Q: What is the target?

A: It is KTR9_0362, a nucleoid-associated protein from Actinomycetes, or possibly one domain of it.

Q: I have these sequences, each numbered consecutively, so the nanobody follows no antibody numbering scheme.

Target: MAGLLAQAQQMQEKLLSAQNEIAATEVVGSAGNGLVTVTGNGTGEVTAVTIDPKVVDPDDVETLQDLLLGALADLSEKREQLASEKMGPLAGGLGGGLPGLGG

Starting nanobody: QVQLVESGGGLVQPGGSLRLSCAASGFTISSGLMSWVRQAPGEGFEWVSSILRSGRIIDGDSAKGRFTTSRDDAKNTLYLQMSNLQPEDTGVYYCATLNRSSPGESRESWGQGTQVTVSS

Co-folded model of the target and the binder:
């Protein structure tokens, strides 16, 4: 009984540590081989956008929209990969006794 | 199904010229961003040039003054006219597109590439 409680507490501490590490990690999504980039942290906050001035064209706003959507999608994919990398070992440990916490 | 097929590569002497073609199918090339990207042996990808949906061309540093990008909408084909080629231009040249695959989503697609070798 006491060993199960200690194991559960240790698992909770590992999950919190992984979540904190994810939140502190900078992630960059890009499109057009760098023409647009979007930077965020692992929790979903967007902190920076870069746009190459060459793609800024009042007569072609749709291309800029496509680049932004592509960069945001790439950011989202990289965030998912980050979460899987940090939570995957924990979900493997949980899979033996508890429902997984990760995505 | 989006497909891009590059052609026109080959062996050329320094100072020579080549014209690359990228035949597109499954979409209209004027509906999105079209790009030329290259990869030299043992290196990462380098952006060469793009043509915007509007037809406006933007060039990377490697293309300035030597390479001309164009688009033939009737043939659904992207071109790269390369002149004054140097050994540093050796690599595989890829055609790439970024267009909207569904509402709120953009998708990049790449061709298989065509080899350009510049050697004395």

Where is the site?

A: It spans the target's A31 to L35 and much of P53 to G70, including an acidic loop with D57, D59 and D60 and a helix bearing E62, T63, D66, L67 and L69. The binder approaches with all three CDR loops and framework residue W47. Every structure and outcome here is computed, with no experimental confirmation.

Q: Each trial changes the binder and is compared with the incumbent, the best design so far. Does the S50T/I58T variant hold onto the target as well as the start?

A: No, it is predicted to hold on far less well. Both positions are in CDR2. The binder's S50 only grazes target L35, while its I58 rests against target L35 and K54. Threonine adds a branch at the first position and shortens a hydrophobic side chain at the second. The variant has no reliable placement on the target, and either change could be responsible.

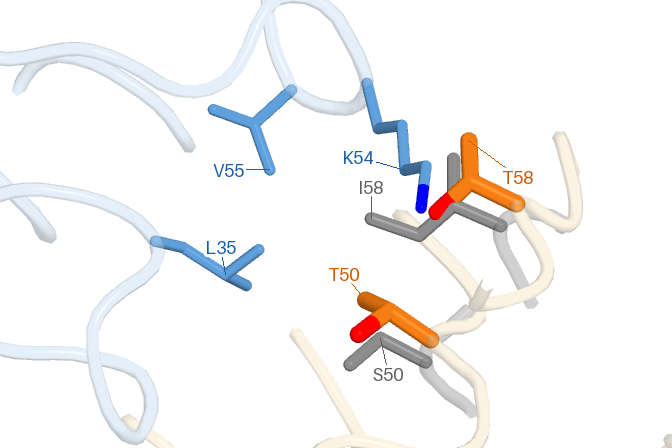
S50T/I58T near target L35, K54 and V55, with old side chains in gray, new ones in orange and target residues in blue. Throughout, dashed lines are the polar contacts of just the one model drawn; only those that persist from model to model count as bonds in the text.

Q: Up, down, or flat: predicted binding after S50R/S106Q?

A: Down. In CDR3, the binder's S106 lies against target D66 and hydrogen bonds to its backbone. Glutamine's longer reach may not suit that bond, and arginine is a large, charged replacement for the serine beside target L35. No dependable bound structure emerges to distinguish these possibilities.

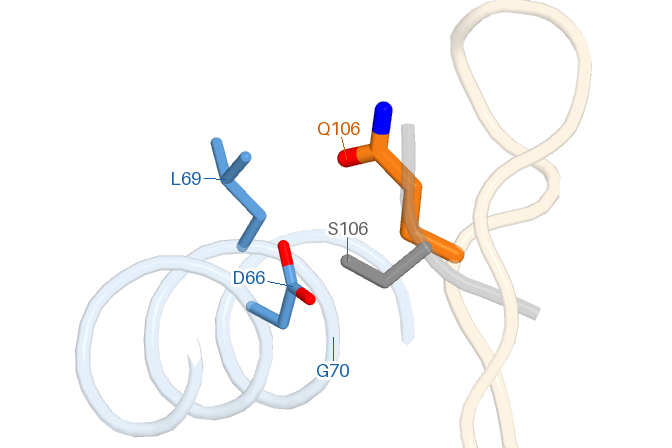
S106Q with target D66, L69 and G70.

Q: How is binding predicted to shift with S50I/L98Y?

A: It shifts sharply downward. The binder's L98, in CDR3, sits against D66 and L67 of the target helix. Tyrosine there and isoleucine at binder position 50 both add bulk, so crowding is plausible, but the variant's position is too uncertain to show it.

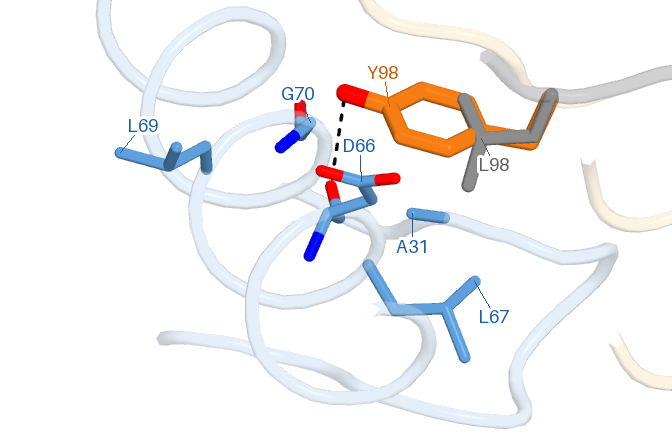
L98Y among target A31, D66, L67, L69 and G70.

Q: Does R56H/I58F/G104Q/S106Y leave binding unchanged?

A: No, predicted binding goes far down. In CDR2, the binder's R56 forms a salt bridge with target D57 and a hydrogen bond to the backbone of target K54. Histidine is shorter and mostly uncharged, so it may supply neither. The other changes enlarge the binder's I58, S106 and G104, the last of which only brushes target L69. Without a credible complex, the blame cannot be divided.

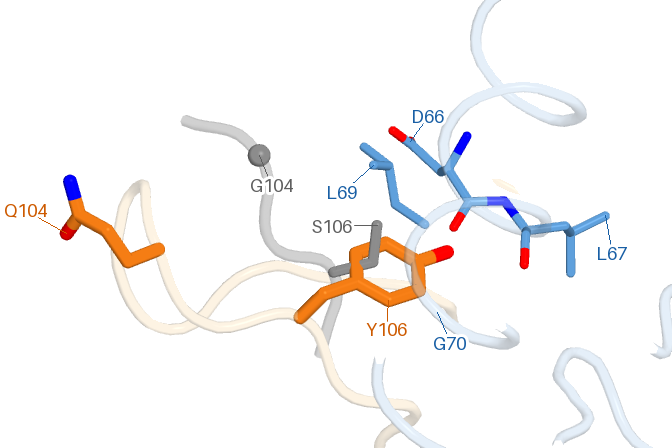
S106Y and G104Q beside target D66, L67, L69 and G70.

Q: If S50I/R56K/D59E/L98E were adopted, would it be worth keeping?

A: No, predicted binding declines with it. R56K and D59E preserve charge in CDR2, where the binder's D59 has only a glancing contact with target K54. L98E, however, puts an acid where leucine meets target D66 and L67, inviting repulsion. That is only a suspicion, since S50I is present too and the binding geometry is unresolved.

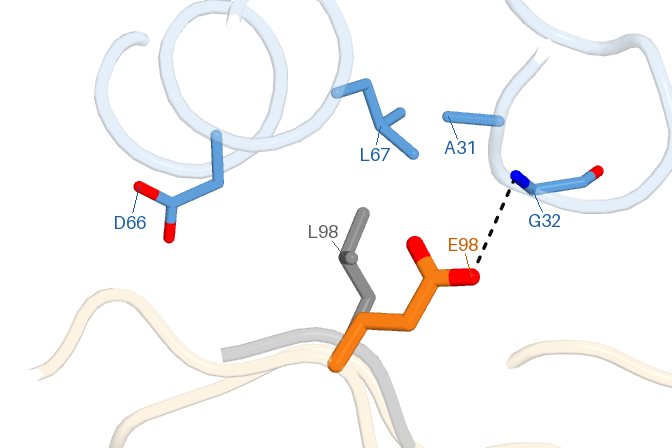
L98E near target A31, G32, D66 and L67.

Q: Is the R53K/S54H variant worth pursuing?

A: Yes, it is predicted to bind better, and it becomes the incumbent. In CDR2, the binder's R53 makes salt bridges with target D60 and E62. Lysine pairs with E62 and D66 instead, keeps the backbone hydrogen bond to D60, and adds packing and a backbone hydrogen bond with T63. The binder's H54 retains serine's contacts with target D60 and adds a hydrogen bond to the backbone of target D59. Binder L52 also settles against target T63. Together, the changes appear to engage the acidic loop and the helix more fully.

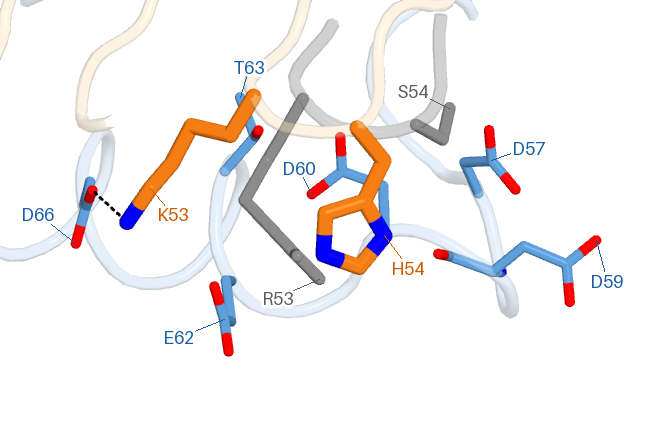
R53K/S54H facing target D57, D59, D60, E62, T63 and D66.

Q: With S50R alone, does the binder still hold on as well as before?

A: No, its predicted hold is far weaker, and it no longer docks convincingly. This isolates the change: although the binder's S50 hardly meets target L35, arginine is poorly tolerated in its place. There may be too little room, or no partner for the charge.

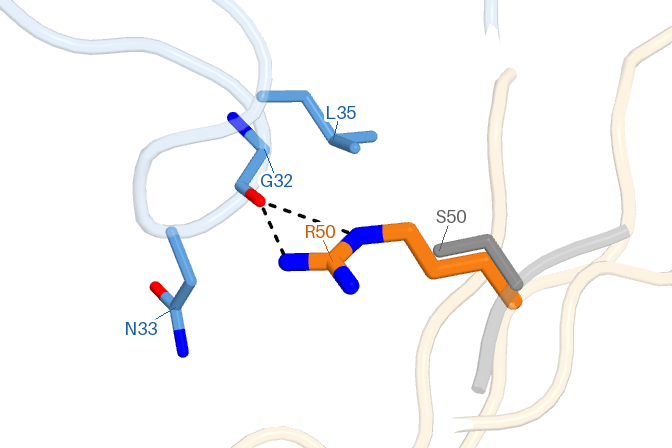
S50R beside target G32, N33 and L35.

Q: Up, down, or flat after S106V?

A: Up, in the prediction, so S106V joins the incumbent. The binder's serine hydrogen bonds to the backbone of target D66 and touches target L69. Valine gives up the bond but lies against both residues. A small hydrophobic side chain seems to gain more on this patch of helix than the hydroxyl provides.

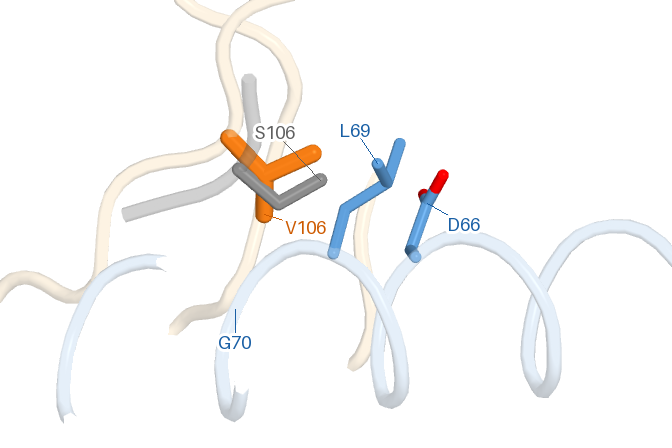
S106V against target D66, L69 and G70.

Q: Can you tell me how binding shifts, if at all, with R56V/I58W?

A: It is predicted to shift far downward. Valine cannot reproduce the binder's R56 salt bridge to target D57 or its hydrogen bond to the target K54 backbone. Tryptophan may also be too large for the space that binder I58 fills by target L35 and K54. Both explanations are inferences, as no trustworthy arrangement appears.

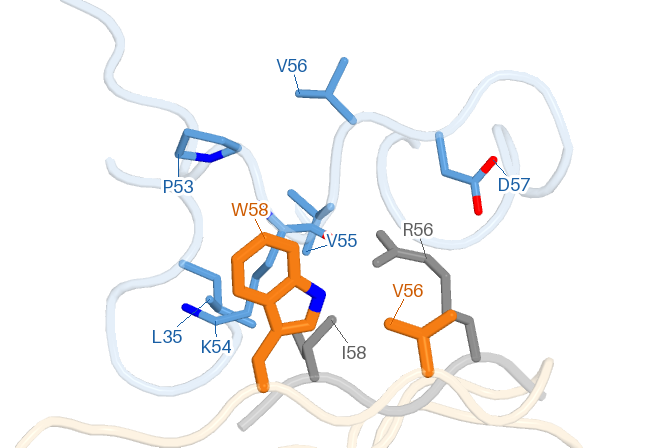
R56V/I58W near target L35 and the stretch from P53 to D57.

Q: Does L33E/L98Q/R100Y/E108P leave predicted binding unchanged?

A: No, it drops steeply. The binder's L33, in CDR1, and its L98 both touch target L67, and both become polar. In CDR3, tyrosine removes the charge that R100 pairs with target D66, while proline cannot donate a hydrogen bond as E108 may do to the backbone of target G32. With so much disturbed and no clear docking, no single cause stands out.

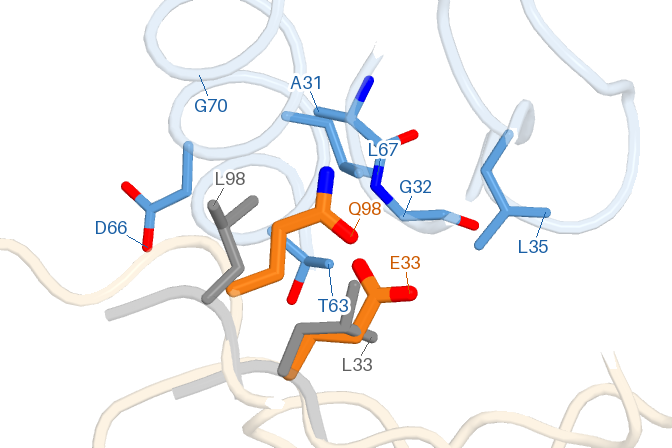
L33E and L98Q, with the variant overlaid on the earlier design's pose, near target G32, L35, T63, D66 and L67.

Q: Would S50K/R56K/I58T/V106T be worth keeping for binding purposes?

A: No, predicted binding declines greatly with it. Threonine makes the binder more polar where I58 meets target L35 and K54, and where V106 meets target D66 and L69. R56K keeps its charge, while S50K introduces a long cation much as S50R does. That resemblance makes S50K a suspect, though the variant finds no settled position that could confirm it.

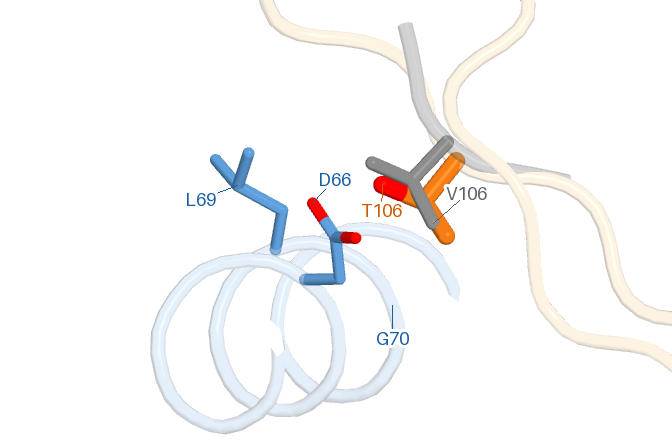
V106T alongside target D66, L69 and G70.

Q: Is T28P/S31T/H54S/R56K worth pursuing?

A: Not for binding; the prediction is about the same, and the incumbent stays. Binder positions 28 and 31, in CDR1, make no lasting contact before or after. Serine at binder position 54 loses histidine's bond to the target D59 backbone but adds one to target D60. The binder's K56 only skims target K54 and D57, losing arginine's hydrogen bond and salt bridge. Those particular bonds therefore seem dispensable here, unless the other changes compensate.

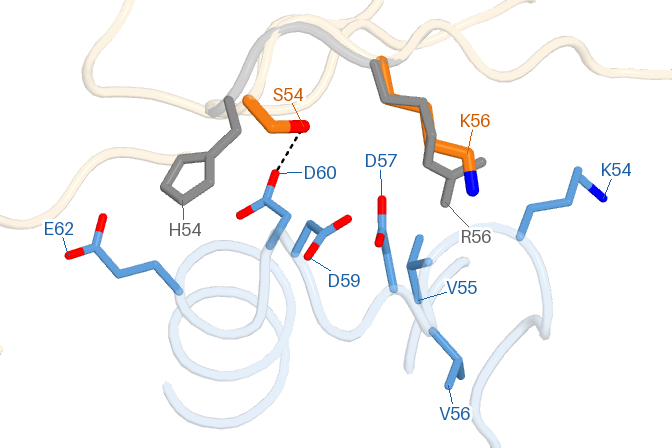
H54S and R56K along the target's K54 to D57, D59, D60 and E62.

Q: Does the G32A/L33Y/N99R/G104T variant hold on as well as the incumbent?

A: Yes, and it is predicted to do even better, so all four changes carry forward. The binder's Y33 keeps leucine's contacts with target T63 and L67 and also reaches target G32. Binder positions 32, 99 and 104 have no consistent target contact in either form. Elsewhere, binder W47 gains contact with target N33, while binder I58 leaves target L35. The broader aromatic side chain is a plausible source of the gain, but the other changes could help by shaping the loops.

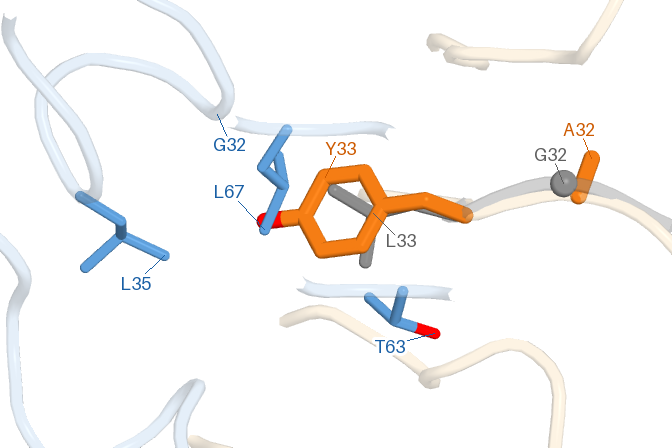
The binder's L33Y and G32A near target G32, L35, T63 and L67.

Q: Up, down, or flat: predicted binding after R56Y?

A: Down. Tyrosine just brushes target K54, giving up arginine's backbone bond there and its salt bridge with target D57. Binder Y33 picks up target L35, but binder W47 loses target K54 and binder L98 loses target D66. Since lysine is tolerated in one combination without those bonds, positive charge near the acidic loop, or a flexible shape, may matter more than the bonds themselves.

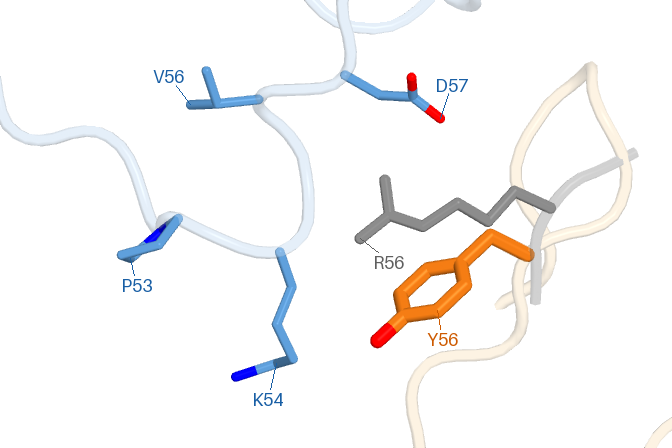
R56Y beside target P53, K54, V56 and D57.

Q: Which way does predicted binding shift with Y33F/R56I?

A: It shifts a long way downward. Without the hydroxyl, the binder's F33 keeps target G32 and L67 but trades T63 for L35. The binder's I56 still touches target D57, with neither the salt bridge nor the bond to target K54. Binder H54 gains packing on target D59, and binder W47 loses target K54. The missing charge fits the R56Y result, though Y33F may contribute.

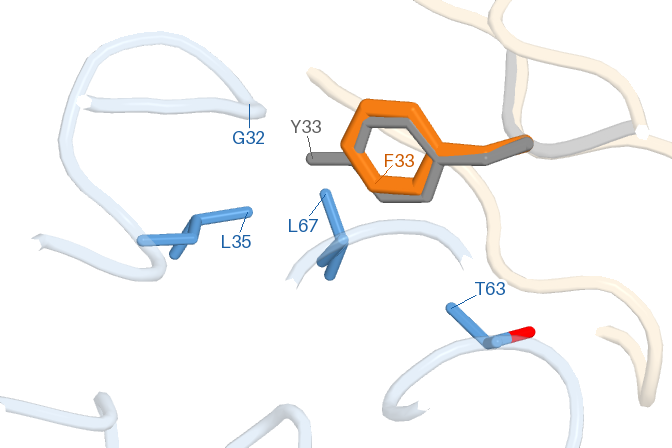
Y33F near target G32, L35, T63 and L67.

Q: Does L52Y leave binding unchanged?

A: No, predicted binding falls a great deal. The binder's L52, in CDR2, rests on target T63. Tyrosine keeps that contact, reaches target D57 and D60, and hydrogen bonds to the backbones of target K54 and V55. Meanwhile, binder K53 loses its backbone bond to target D60, binder Y33 loses target G32, and binder W47 loses target N33. The larger ring seems to win its own contacts by displacing its neighbors.

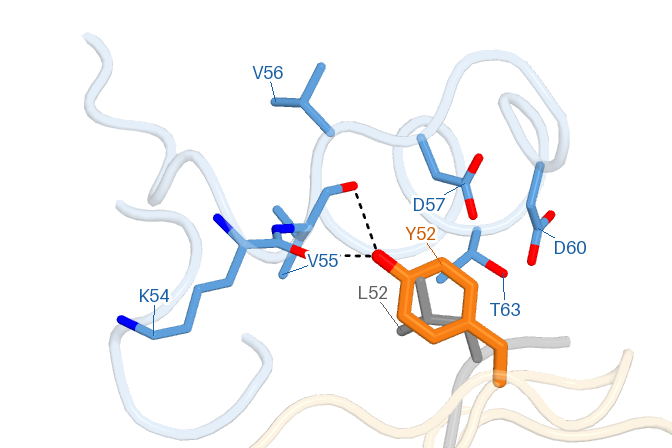
L52Y among the target's K54 to D57, D60 and T63.

Q: Which design is best overall?

A: It combines G32A/L33Y/R53K/S54H/N99R/G104T/S106V. It is predicted to bind far better than the start, with moderate confidence in the modelled interface.

Final nanobody: QVQLVESGGGLVQPGGSLRLSCAASGFTISSAYMSWVRQAPGEGFEWVSSILKHGRIIDGDSAKGRFTTSRDDAKNTLYLQMSNLQPEDTGVYYCATLRRSSPTEVRESWGQGTQVTVSS

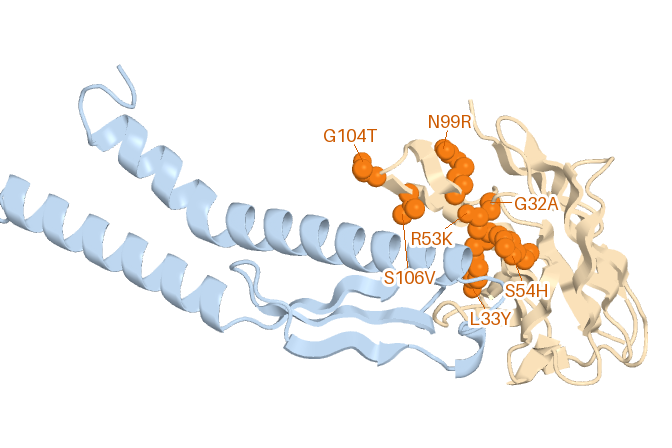
The whole final complex, with the target in pale blue, the binder in pale orange and the side chains that differ from the start as orange spheres.

Q: What does this target want from a binder?

A: The predictions favor positive charge facing its acids: binder K53 toward target E62 and D66, R100 toward D66, and R56 toward D57. Binder position 54 meets target D60 with a polar side chain, either histidine or serine.

They also favor well-fitted hydrophobic and aromatic packing. Binder Y33 and L98 cover target L67, L52 rests on T63, and V106 lies against D66 and L69. Binder W47 spans target N33, L35 and K54, with I58 also on K54.

On the binder, they disfavor arginine at 50, tyrosine at 52 and uncharged residues at 56. Every variant that enlarges S50 or replaces I58 or L98 also fares worse, although, apart from S50R, those changes come only in combinations. The safest predicted course is to keep position 50 small and positions 52, 58 and 98 aliphatic and at their present size.